User: The target is a CarD family transcriptional regulator from Bittarella massiliensis, possibly just one domain: MFQIGEYVVYENTGVCRVEKVGPPVGIPVSDKERLYYELSPVRGTGTIFIPVDAGAFMRPIITREEGLALLAKLPQLRAEPCADRDQRTLAEHYHSFFESHDCEDLARLIYSIRSKSEETLSQGKKPGKVDLQYQKRAEELLCEELATALGTTFEEIETAIQDEFEGVPSGDAAQ
The starting minibinder is: MELRFYFKDLLIKAVLDDGKIKFYIEDDSDEELEAILEISDDYLIFKFGGFTFYYNPGDDQVFLHDSKDDVAVVFR

This is the structural model for those sequences.
């Protein structure tokens, strides 16, 4: 059971703060006897009321140490080749990277799509709409979780990911 | 005017344009969803794509409800 003030990942909605745990007051739910989490997304609008016993995916956000480890791992993730050789449709293939709710999988997808888009642009073509939509969503989820875990801004994380993709040197890249 | 919000795996948009409210699940398709409007004493109620959207113009309150999981989202 999550505690008030804890940051959690709720499905692919994103990072939320637990504001309250209690009965649902003044909201249109059918079972007023269940206990609910009141969740505030860290990005966007709305307050989410979800039963504490719902079967929805929830986990704590990654720790600061796990976030730093992921950032240090970005050169390895960037270097992995990406080929669109999956027999699934493109959207199904990209969606599969969201199913684990794991930051590393989101980072793999982001670099995979950025590499594909770079090749597409080099051929004088525009990146596909599906590519851009999934890249944007994966970046939103990854950056908001890392920013929250590391106590920094979404924009700082965005820059770090882009700089690693472009090969801009950092302390870790000196290897 | 546009309201965008994520719910589980879905990006849901509600767009007020030319006196109409249009609903989309943008990440699944470009196709706008038809909404069934119901009017109660307290709410304008729009049903679309398995969701119910409640608007109370008296106190400017908006809810989204997913009856399957009994989850509500309150906008302010």
């Amino acid at each position: 059971m999550f505690q008030i003030g804890e940051y959690v990942v709720y499905e692919n909605t994103g990072v939320c703060r637990v504001e309250k745990v209690g009965p649902p007051v003044g909201i249109p739910v059918s079972d007023k006897e269940r206990l609910y989490y009141e969740l505030s997304p860290v990005r966007g609008t709305g307050t989410i009321f979800i039963p504490v016993d719902a079967g929805a995916f929830m986990r704590p956000i990654i720790t600061r140490e796990e976030g730093l480890a992921l950032l240090a791992k970005l050169p390895q993730l960037r270097a992995e080749p990406c080929a669109d050789r999956d027999q699934r449709t493109l959207a199904e293939h990209y969606h599969s990277f969201f199913e684990s709710h794991d930051c590393e999988d989101l980072a793999r997808l982001i670099y995979s799509i950025r590499s594909k888009s770079e090749e597409t642009l080099s051929q004088g073509k525009k990146p596909g709409k599906v590519d851009l939509q999934y890249q944007k969503r994966a970046e939103e989820l990854l950056c908001e979780e890392l920013a929250t875990a590391l106590g920094t801004t979404f924009e700082e994380i965005e820059t770090a990911i882009q700089d690693e993709f472009e090969g801009v040197p950092s302390g870790d890249a000196a290897q | 005017m546009e309201l965008r919000f994520y719910f589980k795996d879905l990006l849901i948009k509600a767009v007020l344009d030319d006196g109409k409210i249009k609903f989309y699940i943008e990440d699944d398709s470009d196709e706008e969803l038809e909404a069934i409007l119901e009017i109660s004493d307290d709410y304008l109620i729009f049903k679309f794509g398995g969701f119910t959207f409640y608007y109370n113009p008296g106190d400017d309150q908006v809810f989204l409800h997913d009856s399957k999981d009994d989850v509500a989202v309150v906008f302010r």
Where do they meet?

Expert: The binder's last strand pairs with the target's strand at T47 and F49. Binder Y54, F63 and H65 gather around target P28, while binder K8 and D9 meet target residues E11 to T13. All structures and effects on binding here are predictions, with nothing measured.

User: What does L3Y do? Binder L3, in the first strand, has no lasting contact with the target.

Expert: The variant is about as likely to bind, by the model. Tyrosine finds no partner either, and the starting design remains the parent sequence.

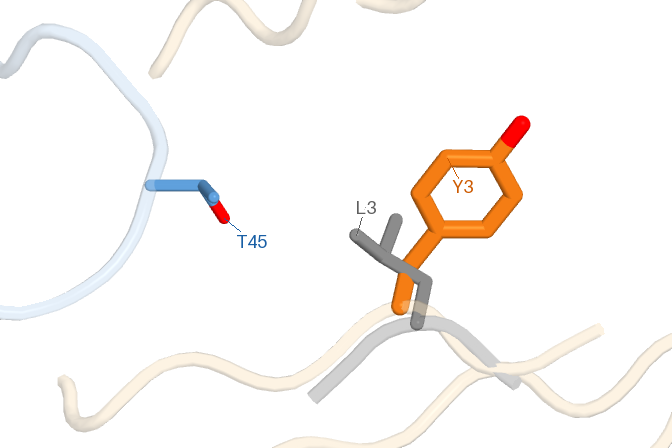
L3Y near target T45, with the old side chain gray, the new one orange and target residues blue. These views use one predicted model apiece and draw its polar contacts as dashes; a bond that most other predictions lack is treated as absent in the text.

User: And D69T+D70S?

Expert: Binder loop residue D69 grazes target R34 and P51. D70 rests against target V29 and S30 and hydrogen-bonds to S30, D31 and Y36. With both replaced, binding is far less likely, by the model. No reliable pose emerges, perhaps because serine cannot sustain D70's bonds, though either substitution could be responsible.

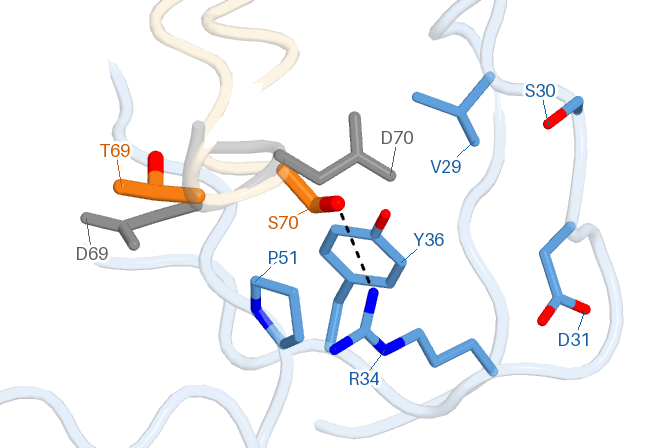
D69T+D70S beside target S30, D31, R34 and Y36.

User: What about E2R+A72V?

Expert: Binder E2 makes no steady contact, and A72 pairs its backbone with target F49. The model makes this variant more likely to bind, and it becomes the parent sequence. V72 keeps the pairing and adds packing against target I27 and P28, while R2 stays unengaged. Valine suits strands and nonpolar patches, a plausible explanation that this trial cannot isolate.

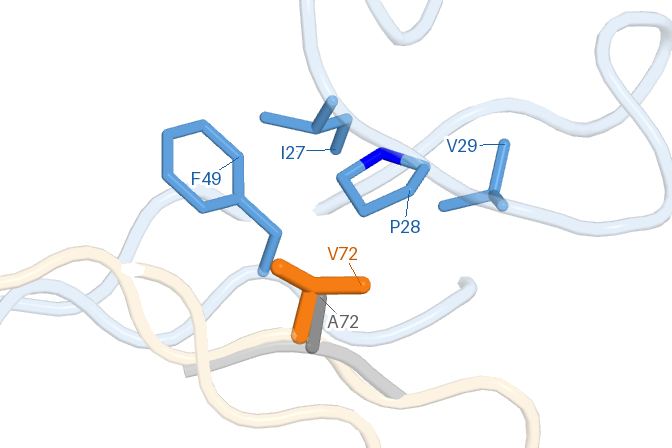
A72V with target I27, P28, V29 and F49.

User: How does H65E+V72I compare? Binder H65 now only brushes target P28 and S30, and V72 has the contacts just described.

Expert: It is less likely to bind, by the model. E65 loses touch, and I72, still paired with target F49, trades P28 for V29. Binder D70 gains a salt bridge to target R34 but loses its V29 packing and S30 hydrogen bonds. Extra bulk or charge may disturb this loop.

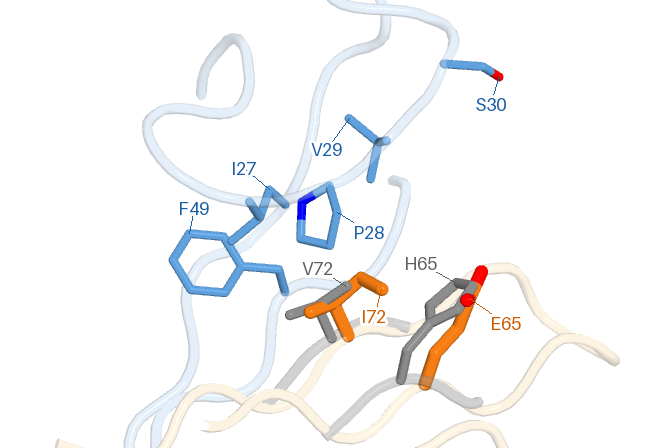
H65E+V72I among target I27, P28, V29, S30 and F49.

User: And K8R+D70A?

Expert: Binder K8 lies against target E11 and bonds through its backbone to T13, while D70 holds the loop around target S30. The pair is much less likely to bind, by the model, and yields no dependable pose. Alanine cannot make side-chain hydrogen bonds, which casts suspicion on position 70 without clearing K8R.

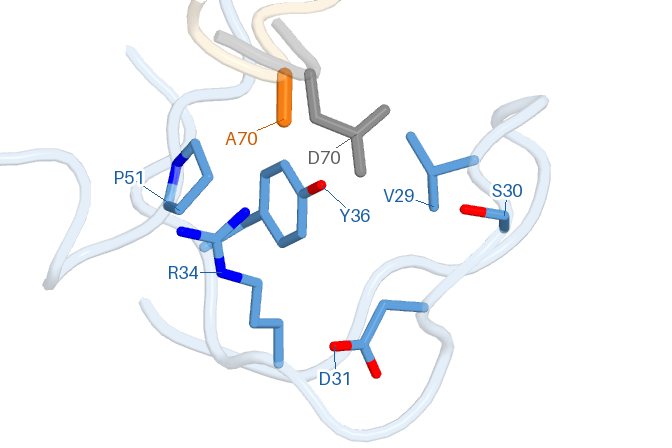
D70A beside target V29, S30, D31 and Y36.

User: What happens with F7Y, where binder F7 rests on target Y10?

Expert: Binding becomes more likely, by the model, and the substitution joins the parent sequence. Y7 still rests on target Y10, and binder Y6 gains a backbone hydrogen bond to target T13. The hydroxyl has no evident bonding partner, so it may help by subtly repositioning the strand.

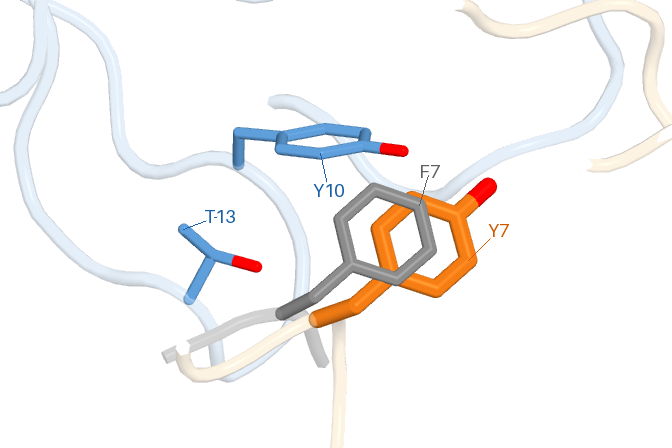
F7Y with target Y10 and T13.

User: And D28R+Q61M? Neither binder residue has a steady contact.

Expert: This variant is more likely to bind, by the model, and is the new parent sequence. From its loop, R28 packs against and hydrogen-bonds to target H95, and makes a backbone hydrogen bond with Y134. Binder D30 gains a salt bridge to target K129, although binder V73 leaves target G46. M61 engages nothing, so arginine's reach to the target's helices is the likelier, unproven, cause.

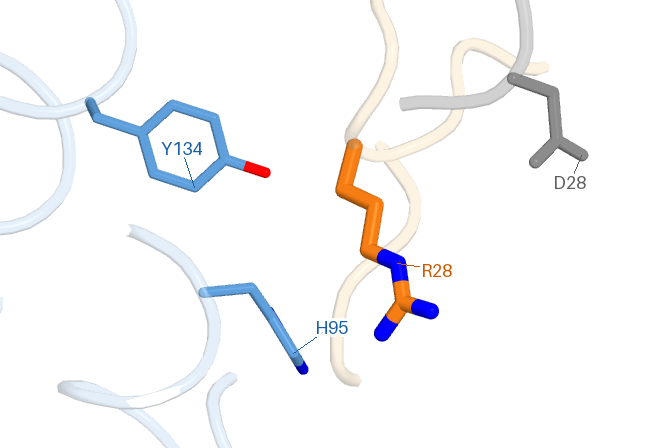
D28R with target H95 and Y134, the old binder laid onto the new pose.

User: What about R4S? Binder R4 sits near the like charge of target K136.

Expert: The model rates it less likely to bind. S4 touches nothing steadily. Binder F75 gains target T45, but binder F5 leaves target I48, and the hydrogen bonds from binder Y6 to target T13 and binder R28 to target H95 disappear. Arginine may support the binder's shape enough to outweigh any repulsion.

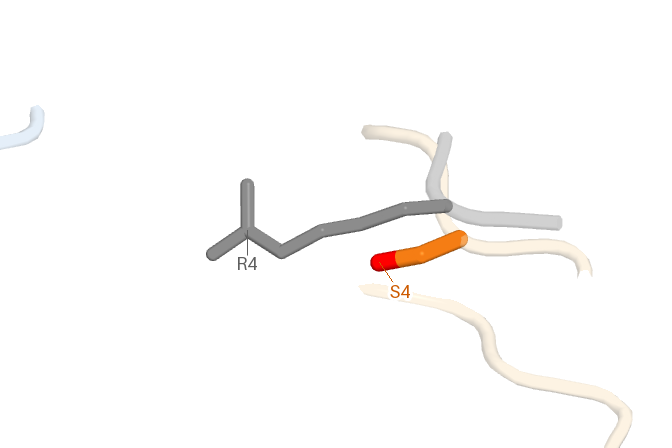
R4S, with no target residue close enough to draw.

User: And K8G, at the lysine lying against target E11?

Expert: That is less likely to bind, by the model. Glycine keeps the backbone bond to target T13 but loses E11, and binder Y7, R28 and F63 each shed a contact, despite gains at V73 and F75. Lysine probably steadies this loop beside the acidic E11.

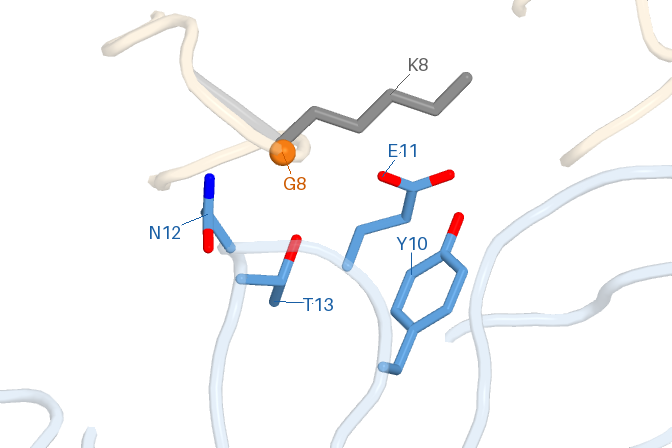
K8G beside target Y10, E11, N12 and T13.

User: What does R28L+F63G do? Binder R28 holds target H95 and Y134, and F63 covers target I27 and P28.

Expert: The likelihood of binding falls sharply, by the model. L28 settles against target Y134 and R137 without arginine's hydrogen bonds, G63 touches nothing, and binder D70 loses two bonds. Removing a polar anchor and an aromatic cover could each be costly.

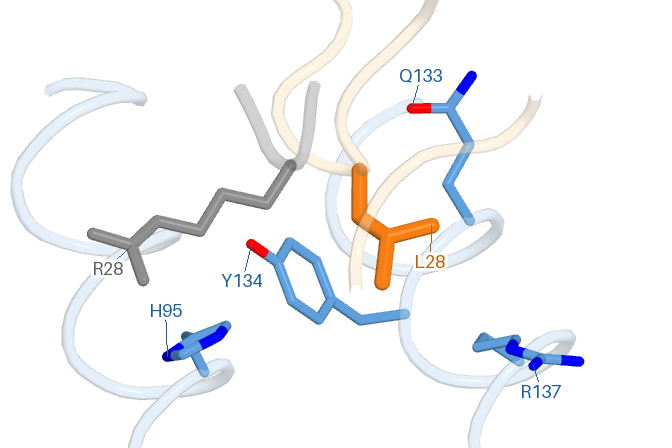
R28L with target H95, Q133, Y134 and R137.

User: And S29H, at a binder loop residue with no steady contact?

Expert: It is far less likely to bind, by the model. H29 merely grazes target A91, so the contacts leave the drop unexplained.

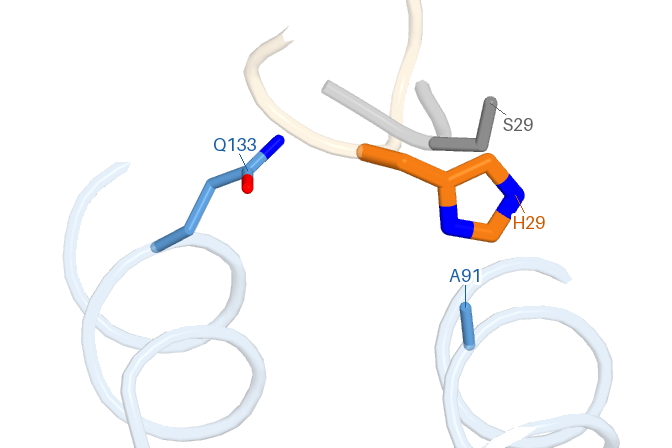
S29H near target A91 and Q133.

User: How about D9N+Y54F?

Expert: Binder D9 hydrogen-bonds to target N12 and lies against H95, and Y54 rests on target P28. By the model, the variant is much less likely to bind. N9 keeps both partners, but F54 barely reaches P28, binder R28 loses both hydrogen bonds, and binder F63 leaves target I27. The missing charge or hydroxyl may help organize these neighbors.

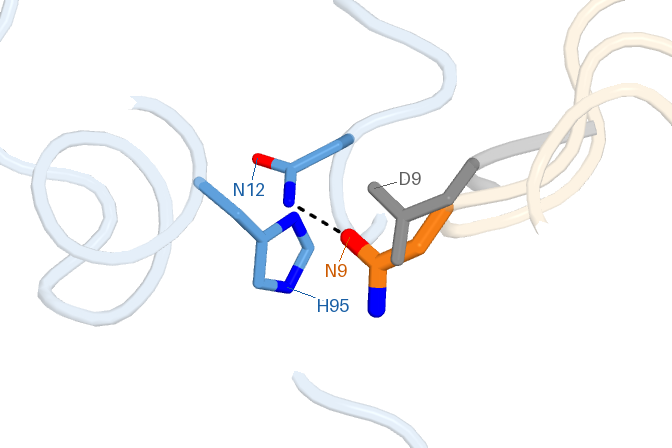
D9N with target N12 and H95.

User: What does L3Y do in the current parent sequence, where binder L3 still has no steady contact?

Expert: This time binding is far less likely, by the model. Y3 remains unengaged, yet binder R28 lets go of target H95, binder Y6 loses its bond to target T13, and binder D69 approaches the like-charged target E11. The effect is probably indirect: a substitution tolerated in one background can be costly in another.

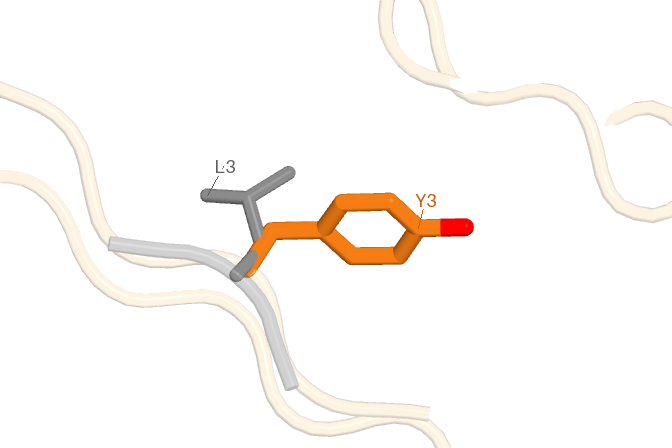
L3Y, with no target residue within drawing range.

User: And F5A+R28K? Binder F5 packs against target I48, and R28 holds target H95 and Y134.

Expert: The model makes it much less likely to bind. A5 only brushes target T45. K28 keeps the Y134 backbone bond but loses H95, and binder D30's salt bridge breaks. Positive charge alone may not replace arginine, though the lost ring could matter as much.

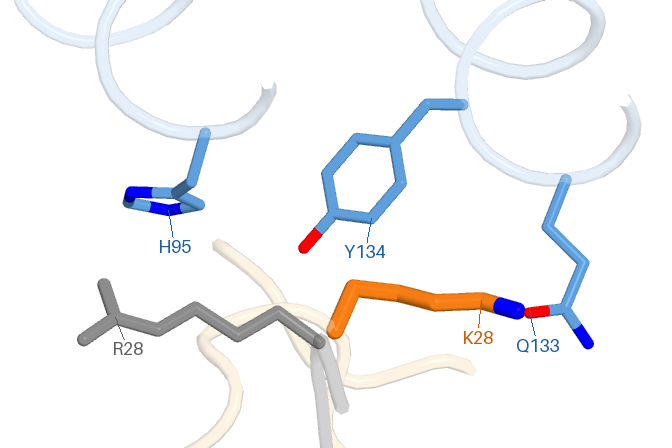
R28K with target H95, Q133 and Y134.

User: What about D30G? Binder D30 forms a salt bridge with target K129 and lies against Q133.

Expert: Binding is far less likely, by the model. G30 makes neither contact. The charge pair probably matters, although glycine could also loosen the binder's strand.

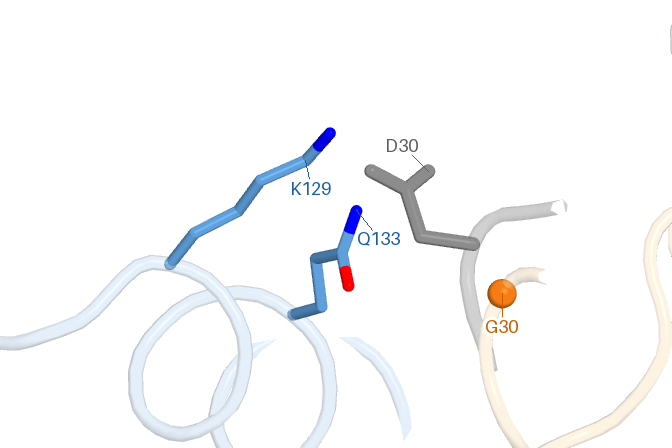
D30G with target K129 and Q133.

User: And Y7F, where binder Y7 rests on target Y10?

Expert: The reversal is less likely to bind, by the model. F7 only skims target Y10 and T13, and binder R28 loses its bond to target Y134. This again suggests that the hydroxyl helps seat the ring.

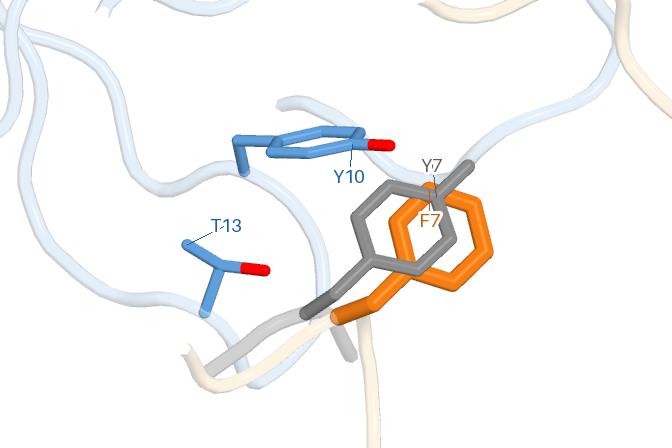
Y7F with target Y10 and T13.

User: What about Y7F+V73A? Binder Y7 lies on target Y10, and V73 on target I48.

Expert: The pair is far less likely to bind, by the model. F7 just brushes target T13, A73 barely reaches target T47 and I48, and binder R28's Y134 bond and D30's salt bridge vanish. The drop exceeds that of Y7F alone, suggesting that valine's bulk matters against I48.

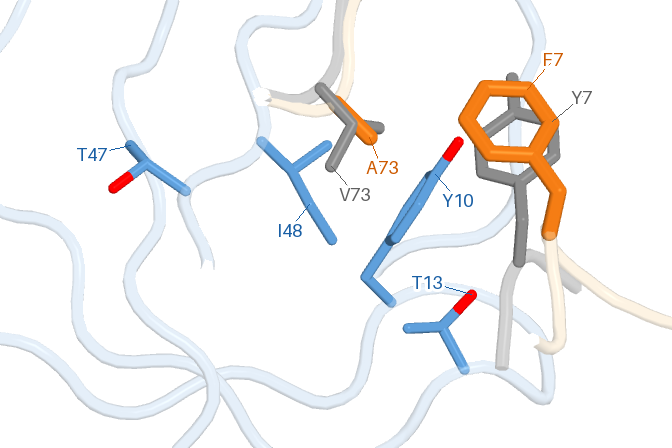
Y7F+V73A with target Y10, T13, T47 and I48.

User: Which design is best overall?

Expert: The one carrying E2R+F7Y+D28R+Q61M+A72V. It has a confidently predicted interface and is far more likely to bind than the start, by the model: MRLRFYYKDLLIKAVLDDGKIKFYIEDRSDEELEAILEISDDYLIFKFGGFTFYYNPGDDMVFLHDSKDDVVVVFR

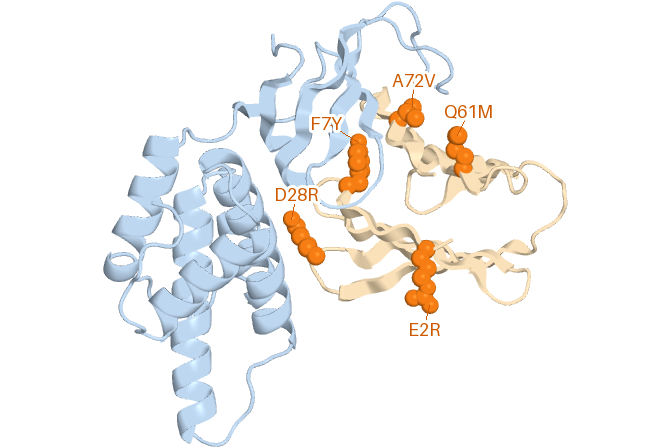
The final complex, with the target pale blue, the binder pale orange and side chains that differ from the start as orange spheres.

User: What does this target want from a binder?

Expert: The predictions favor a strand paired with target T47 and F49, with valines at binder 72 and 73 against target I27, P28 and I48, and aromatics at 5, 54 and 63 covering the same residues. They favor tyrosine at binder 7 on target Y10, lysine at 8 beside target E11, and aspartate at 30 facing target K129. Arginine at binder 28 for target H95 and aspartate at 70 for target S30 also look valuable, though neither is changed alone.

They disfavor trimming contact residues to glycine or alanine, serine at binder 4, and the bulkier Y3 and H29 in the final design, even though positions 3 and 29 seem free of the target.